The starting design is an antibody Fv with no reliably predicted position on its target, the FAD assembly factor SdhE from a Gammaproteobacteria bacterium. All structures and binding effects here are computed, not measured.

Target sequence: MQISKIKWRCRKGLRELDILLTYFVETEYDNLSYKEKDLFLELIDFDSQELFNILLGKEICDQKFLNLIKVIKKVYKLKLNE

Starting design: VH: EVQLEQSGAELMKPGASVKISCKATGYDIEDSAIEWIKQRPGHSLEWIGEIDALFGTAYYNEKVKGKVTFTADASSNTAYMQLSSLTSEDSAVYYCARFYQGESYWGQGTTLTVSS VL: DIELTQSPATLSVTPGDSVSLSCRASQSVSNRLHWYQQKSHESPRLLIKYASTLASGIPSRFSGSGSGTDFTLSINSVETEDFGVYFCQQGGSQPYTFGGGTKLDIK

Here is the predicted structure of the unmutated complex.
């Protein structure tokens, strides 16, 4: 799937979420394994508010996403420190 | 093991400000939001709001707008709640809490007494 | 704001009785309804999450049911350590809200 199409799907309509997801796609998506890429594409298809709550830890999600969520947040933390 | 340790009881005069701390151990506060809850004696629990240290955003119950300010310090793994312009209506136990992946962790509570 | 109405306000029981506590939401919260127990001078303790899932370390005599607007906490064969106040809490829409509580007293 083209990066531009993936970036379009990352436009969830919540500013902080959109920035976090778009940054991850621009910097780390291509470094993911095929399994991790599939998980990421599944994760971004969640409803915007639900995904935001999952990232904040307030919503339970399938355990298969937890490591990917940790990486996404770590990459964002590095951006904030640039 | 996840623990939230709050600062000790406060006795304050009307009009003053107070800052209550909530130190997390066993996890990084940037990994989930910190919730703040008020309980006046003999009353139910009232959600005051939350702070997300990762995004640097705070969300407040409209009923406390202008009364309360949340901050977080990732380097000390500590969240803070400041109450300003204290009145007797602010006398309560204040809790910080973490909800994460179906788990619920609460601080021990901080009793605030505002006495004229 | 979503109002949670708990009933009864107080319930007096003898150890060994089975009881049900009610929580009604002013609008649907789906399954985002949680139950807490609070004993005097203690922090709340999560009992039931997502309407019906038992929280870690909670005895199986506690159970929850319901969805949408009508929820029930059940305690099968109440024990003396169960007295205290029980709150429902909705996490479906901010501001998050709590019910007024049901006090469980030992008769």
């Amino acid at each position: 799937m083209q990066i531009s199409k993936i970036k379009w799907r990352c436009r969830k309509g919540l500013r902080e979420l959109d920035i976090l997801l778009t940054y991850f796609v621009e910097t780390e998506y291509d470094n993911l394994s095929y399994k991790e890429k599939d998980l990421f594409l599944e994760l971004i298809d969640f409803d915007s508010q639900e995904l935001f709550n999952i990232l904040l830890g307030k919503e339970i999600c399938d355990q298969k996403f937890l490591n990917l969520i940790k990486v996404i947040k770590k990459v964002y933390k590095l951006k904030l420190n640039e | 093991e996840v623990q939230l340790e709050q600062s000790g009881a406060e006795l304050m005069k009307p009009g003053a400000s107070v800052k209550i701390s909530c130190k997390a151990t066993g996890y990084d506060i940037e990994d989930s939001a910190i919730e703040w809850i008020k309980q006046r004696p003999g009353h139910s629990l009232e959600w005051i709001g939350e702070i997300d240290a990762l995004f640097g955003t705070a969300y407040y119950n409209e009923k406390v707008k202008g009364k309360v300010t949340f901050t977080a310090d990732a380097s000390s793994n500590t969240a803070y709640m400041q109450l300003s312009s204290l009145t007797s209506e602010d006398s309560a136990v204040y809790y910080c809490a973490r909800f994460y992946q179906g788990e619920s962790y609460w601080g021990q509570g901080t009793t605030l007494t505002v006495s004229s | 704001d979503i109002e949670l109405t708990q009933s009864p306000a107080t319930l007096s029981v003898t150890p060994g009785d089975s009881v049900s506590l009610s929580c009604r939401a002013s609008q649907s919260v789906s399954n985002r309804l949680h139950w807490y127990q609070q004993k005097s001078h203690e922090s709340p303790r999560l009992l039931i999450k997502y309407a019906s899932t038992l929280a870690s370390g909670i005895p199986s005599r506690f159970s929850g049911s319901g969805s949408g607007t009508d929820f029930t906490l059940s305690i099968n064969s109440v024990e003396t350590e169960d007295f205290g106040v029980y709150f429902c809490q909705q996490g479906g829409s901010q501001p998050y809200t709590f019910g007024g509580g049901t006090k469980l007293d030992i008769k």

Binder residues are marked HC (heavy chain) or LC (light chain), and numbering runs sequentially along each chain. Each variant is built on the baseline, the best design so far, and compared with it.

The first variant carries HC p.Asp31Tyr in CDR-H1 and HC p.Leu54Trp in CDR-H2, where no starting contacts can be assigned. The predicted binding outcome is a loss. The variant also lacks a dependable pose, so contacts offer no explanation. The starting design remains the baseline.

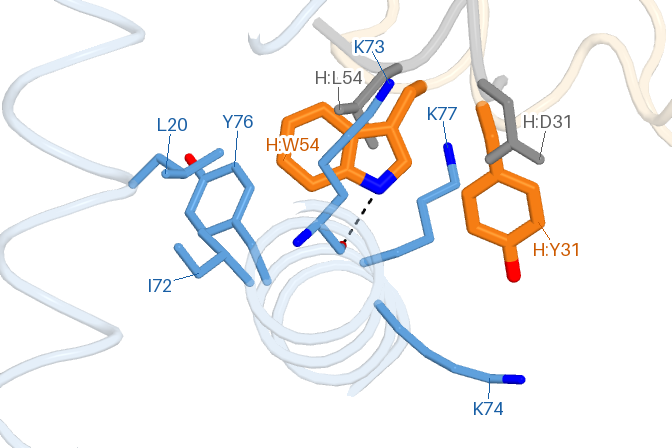
HC p.Asp31Tyr and p.Leu54Trp, old side chains gray and new ones orange, with target residues including Lys73, Tyr76 and Lys77 in blue. In every panel, a dashed line is a polar contact in that particular model; only those that persist from model to model count as bonds in the text.

HC p.Thr57Arg replaces a CDR-H2 threonine, likewise without assignable contacts. In this variant, the modelled bond with the target is stronger, and it becomes the baseline. A pose emerges, with HC Arg57 grazing target Glu16. The long, positive side chain plausibly helps orient the Fv toward that carboxylate.

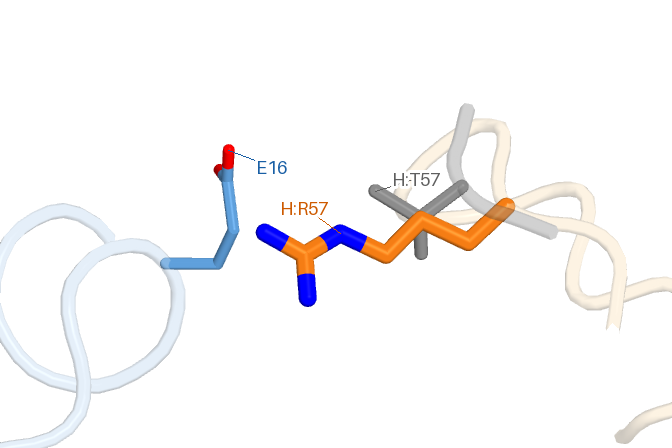
HC p.Thr57Arg with target Glu16.

HC p.Ser32Gly and HC p.Leu54Tyr change a serine that brushes target Leu56 and a leucine resting against target Lys73, Tyr76 and Lys77. Predicted association is disfavored relative to the baseline, which stays. The pose becomes uncertain. Glycine may loosen CDR-H1, or tyrosine may crowd the leucine's site.

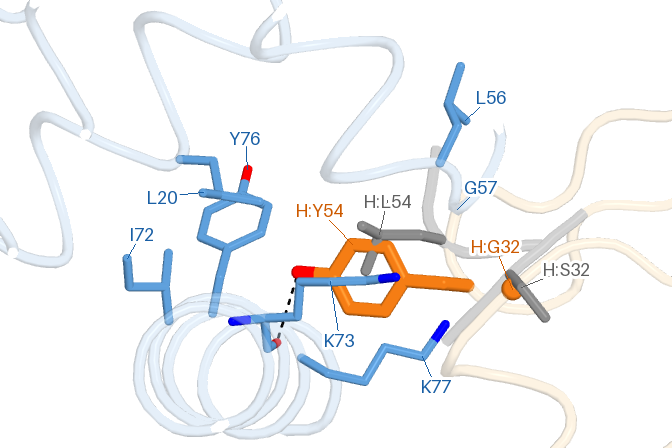
HC p.Ser32Gly and p.Leu54Tyr with target Leu56, Lys73, Tyr76 and Lys77.

HC p.Ser32Arg alters the same serine, while HC p.Gln101Leu replaces a CDR-H3 glutamine hydrogen-bonded to the backbone of target Glu59 and Cys61. The pair seems to hurt predicted binding badly and is dropped. No reliable pose remains. Leucine cannot make the amide's hydrogen bonds, and arginine may be too bulky; either could be responsible.

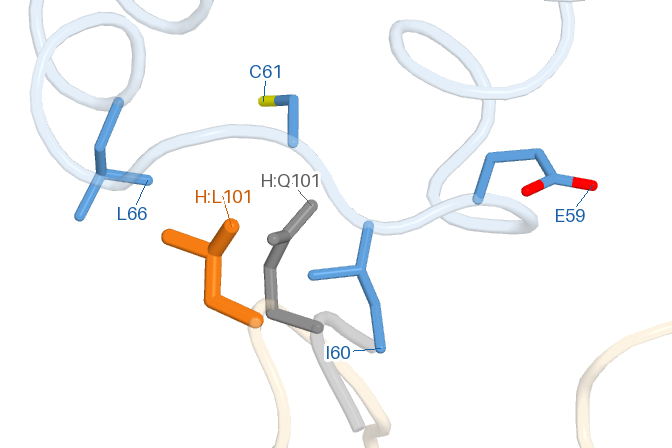
HC p.Gln101Leu with target Glu59, Ile60, Cys61 and Leu66.

HC p.Phe99Met and LC p.Arg32Lys change a CDR-H3 ring skimming target Gly57 and a CDR-L1 arginine salt-bridged to target Glu59. The computed binding outcome is a gain, and both mutations enter the baseline. LC Lys32 keeps the bridge, while HC Met99 lightly contacts target Leu56, Gly57 and Lys58. Flexible methionine may follow this loop better, though its effect is not isolated.

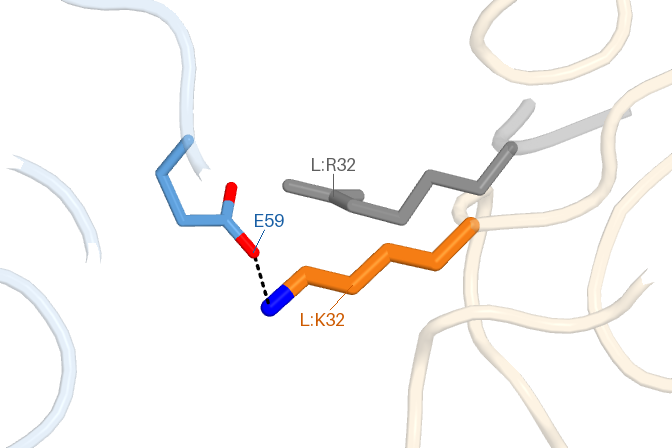
LC p.Arg32Lys with target Glu59.

HC p.Glu103Thr and LC p.Gly92Tyr alter CDR3 residues with no lasting target contact. The modelled bond is about as strong as in the baseline, which is retained. Neither new side chain engages the target steadily, which probably explains the indifference.

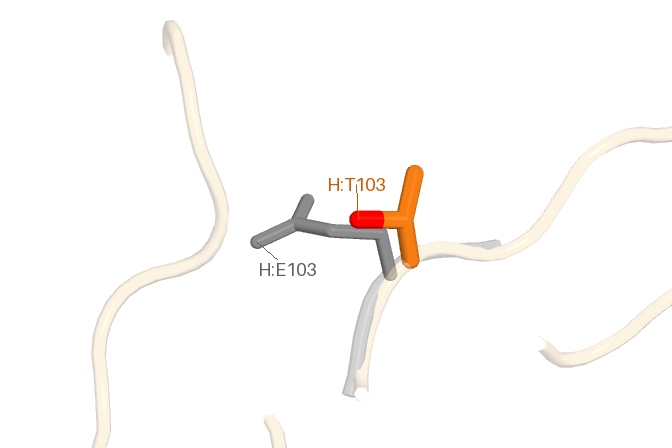
HC p.Glu103Thr, with no target residue near enough to draw.

HC p.Ser32Ala accompanies LC p.Tyr50Phe. The serine grazes target Leu56 and Gly57; the CDR-L2 tyrosine lies against target Ile60 and hydrogen-bonds to its backbone. Predicted association is strongly disfavored, and the baseline stands. The Fv can no longer be placed reliably. Each mutation removes a hydroxyl, and the tyrosine's lost hydrogen bond is a plausible but unisolated cause.

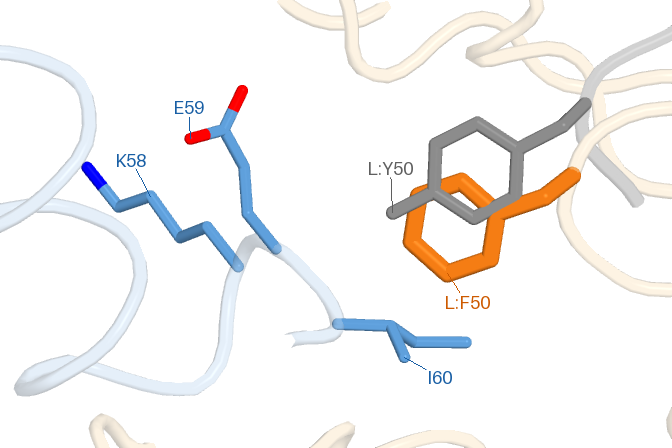
LC p.Tyr50Phe with target Lys58, Glu59 and Ile60.

HC p.Tyr100Met and HC p.Gly102Ile replace residues in light contact with target Gly57 and Ile60, respectively. The change seems to hurt in the model and is not kept. HC Met100 leans on target Lys58, and HC Ile102 only brushes target Ile60. HC Gln101 gains packing against target Gly57 but loses its hydrogen bond to Cys61 and its contact with Leu66, suggesting an unfavorable shift of CDR-H3.

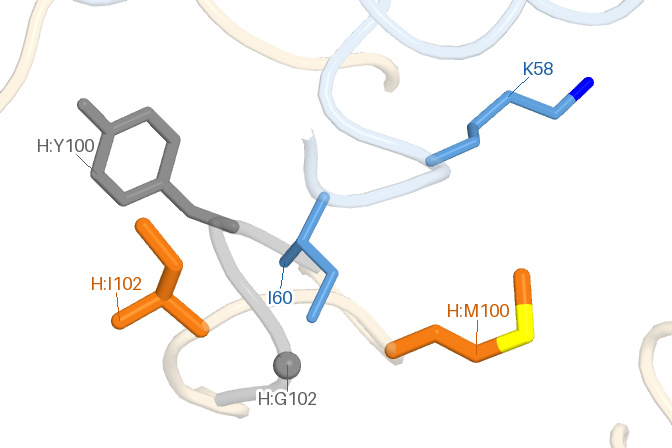
HC p.Tyr100Met and p.Gly102Ile with target Lys58 and Ile60, the old binder laid onto the new pose.

HC p.Glu50Asp and LC p.Lys32Thr change the salt-bridge partners of target Lys58 and Glu59, respectively. The predicted binding outcome is a large loss, leaving the baseline unchanged. There is no dependable pose. Aspartate keeps the charge but has less reach, and threonine is neutral, so both bridges may fail.

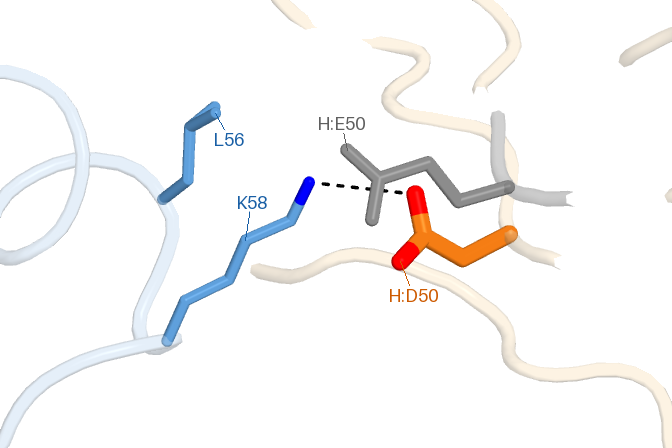
HC p.Glu50Asp with target Leu56 and Lys58.

HC p.Leu54Tyr recurs, now with LC p.Tyr96Asp. The leucine sits against target Lys73 and Tyr76, and the CDR-L3 tyrosine skims target Lys58. The modelled bond is far weaker, and both mutations are discarded. Placement is again uncertain. Every variant with an aromatic at HC 54 has fared worse, hinting at limited room, although each carries a second mutation.

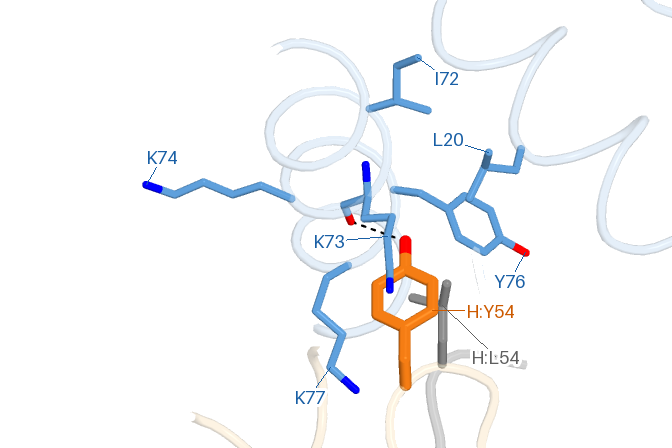
HC p.Leu54Tyr with target Leu20, Lys73, Tyr76 and Lys77.

HC p.Gln101Gly removes a side chain that hydrogen-bonds to the target's Cys61 backbone and contacts its Leu66, while LC p.Lys32Arg reverts the partner of target Glu59. Computed association is heavily disfavored, so the baseline holds. No clear pose survives. Since LC Arg32 formed that salt bridge earlier, the missing glutamine is the likelier cause.

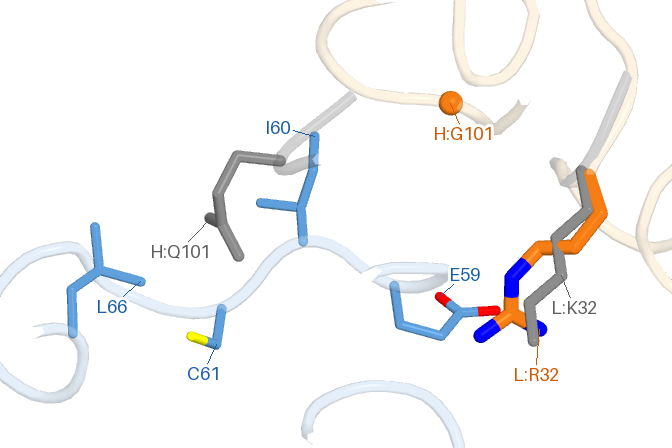
HC p.Gln101Gly and LC p.Lys32Arg with target Glu59, Ile60, Cys61 and Leu66, the variant laid onto the earlier pose.

HC p.Asp52Phe and LC p.Tyr96Ala replace an aspartate lying against target Leu56 and the tyrosine grazing target Lys58. The pair seems to help predicted binding and joins the baseline. HC Phe52 covers target Leu55 and Leu56, while LC Ala96 has no steady contact. Added hydrophobic packing could explain the gain, as could extra room near target Lys58.

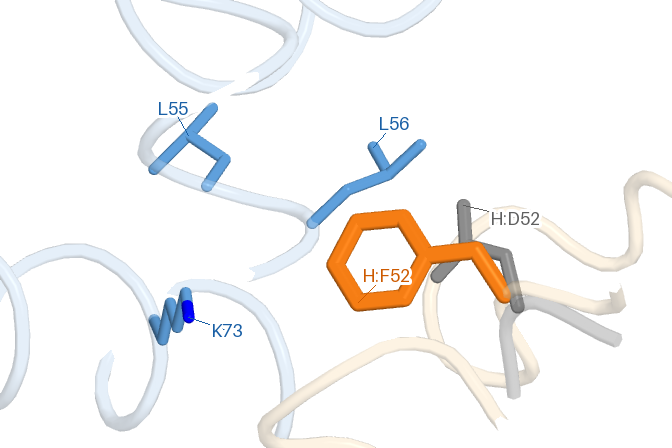
HC p.Asp52Phe with target Leu55, Leu56 and Lys73.

HC p.Phe52Asp takes that ring off target Leu55 and Leu56, and HC p.Glu103Thr replaces a glutamate without steady contacts. The predicted binding outcome is a gain, making this the baseline. HC Asp52 contacts target Leu56 and now also salt-bridges to Lys58, while HC Thr103 brushes target Gly57. HC Ala33 and Met99 settle against target Lys58 and HC Leu54 against target Leu56, though HC Gln101 leaves target Leu66. An earlier variant with HC Asp52 and Thr103 brought no gain, so the benefit may depend on context, perhaps the space left by LC Ala96.

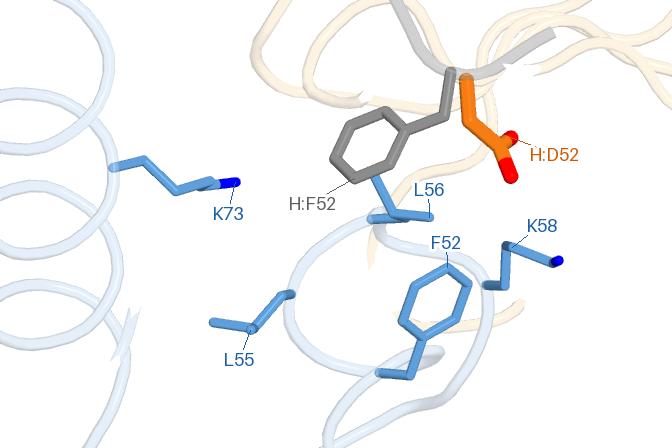
HC p.Phe52Asp with target Leu55, Leu56 and Lys58.

HC p.Glu50Thr removes a carboxylate paired with target Lys58, and HC p.Thr103Ile changes the residue brushing target Gly57. The computed bond is much weaker, and neither mutation is kept. HC Thr50 scarcely reaches target Lys58, and HC Ile103 makes no lasting contact. The lysine also loses its HC Asp52 bridge and HC Ala33 packing, and HC Leu54 leaves target Leu56. HC Glu50 may therefore organize this whole patch.

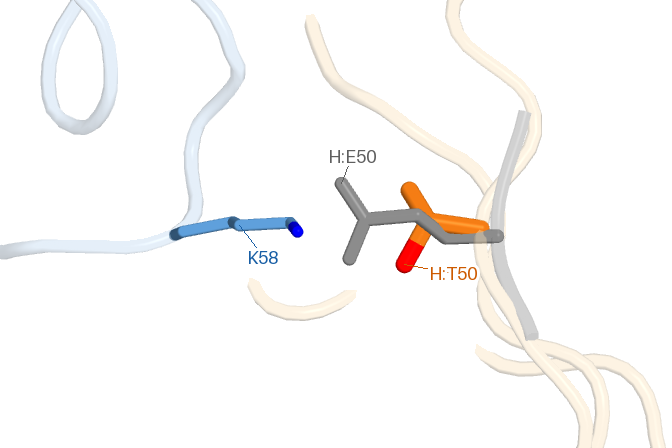
HC p.Glu50Thr with target Lys58.

LC p.Gly91Ala and LC p.Gly92Tyr add side chains at CDR-L3 positions lacking steady target contact. Predicted association is on par with the baseline, which stays. Neither new residue finds a stable partner, suggesting that this stretch lies outside the interface.

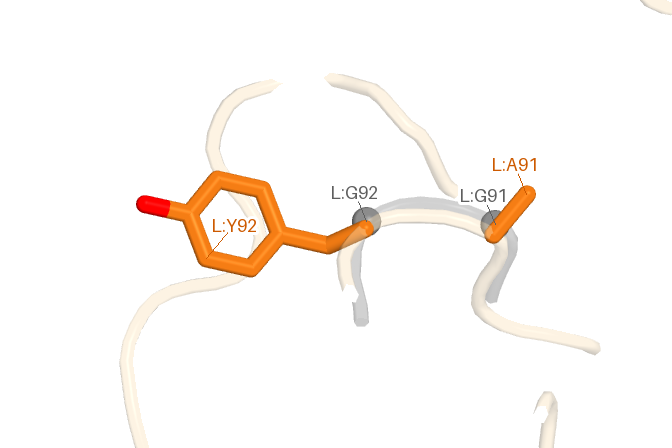
LC p.Gly91Ala and p.Gly92Tyr, with no target residue near enough to draw.

HC p.Met99Tyr and LC p.Gln94Leu alter two neighbors of target Lys58, the methionine packed against it and the glutamine just touching. The change seems to hurt modelled binding severely and is dropped. HC Tyr99 still contacts the lysine, but LC Leu94 has no steady partner. The HC Asp52 bridge to target Lys58 and the LC Tyr50 hydrogen bond to target Glu59 both disappear. The rigid ring may displace the target loop, though the leucine could contribute.

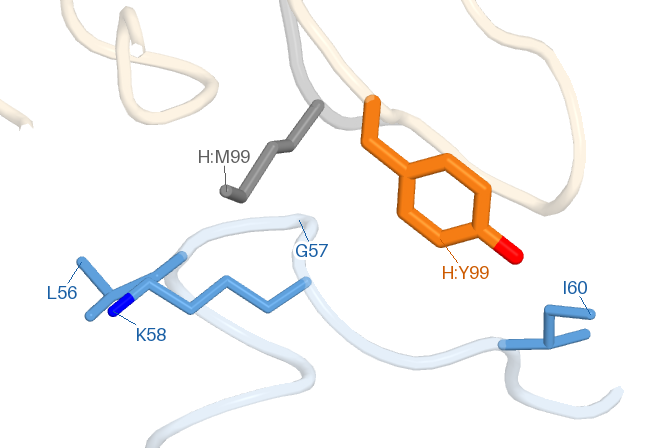
HC p.Met99Tyr with target Leu56, Gly57, Lys58 and Ile60.

The best design overall is the baseline reached through HC p.Phe52Asp and p.Glu103Thr, and it is predicted to bind far better than the start. Its net mutations are HC p.Thr57Arg, p.Phe99Met and p.Glu103Thr, plus LC p.Arg32Lys and p.Tyr96Ala. Confidence in its modelled interface is moderate.

Final design: VH: EVQLEQSGAELMKPGASVKISCKATGYDIEDSAIEWIKQRPGHSLEWIGEIDALFGRAYYNEKVKGKVTFTADASSNTAYMQLSSLTSEDSAVYYCARMYQGTSYWGQGTTLTVSS VL: DIELTQSPATLSVTPGDSVSLSCRASQSVSNKLHWYQQKSHESPRLLIKYASTLASGIPSRFSGSGSGTDFTLSINSVETEDFGVYFCQQGGSQPATFGGGTKLDIK

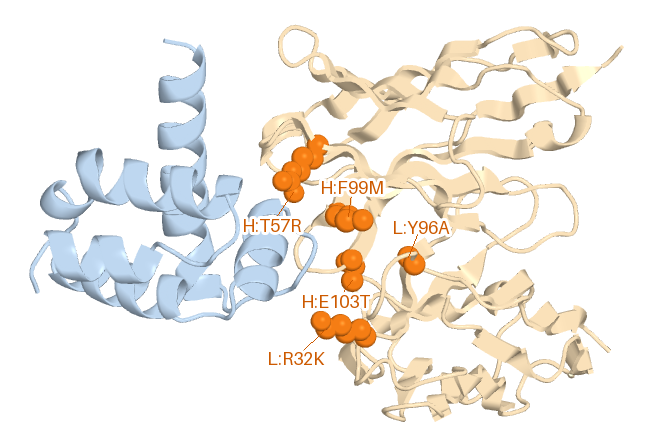
The final complex, target pale blue and binder pale orange, with side chains that differ from the start as orange spheres.

The predictions favor a binder that matches both the charges and the backbone of the target's Gly57 to Cys61 loop. Target Lys58 takes carboxylates from HC Glu50 and Asp52, with small HC Ala33 and flexible HC Met99 alongside. Target Glu59 takes a positive residue at LC 32. LC Tyr50 offers a ring to target Ile60 and hydrogen bonds to target Glu59 and the Ile60 backbone. The backbone of HC 100 to 102 bonds to target Gly57, while the HC Gln101 amide reaches the backbone of target Cys61.

On the neighboring helices, the models favor hydrophobic packing edged by complementary charges. HC Leu54 and Phe55 both lie against target Leu56 and Tyr76, HC Arg57 pairs with target Glu16, and HC Asp28 and Asp31 pair with target Lys77.

The predictions argue against shortening HC Glu50, removing the HC Gln101 amide or LC Tyr50 hydroxyl, neutralizing LC 32, replacing HC Ser32, or placing aromatics at HC 54 or 99, although these cautions all rest on paired mutations. Added bulk at LC 91 and 92 brings no expected benefit.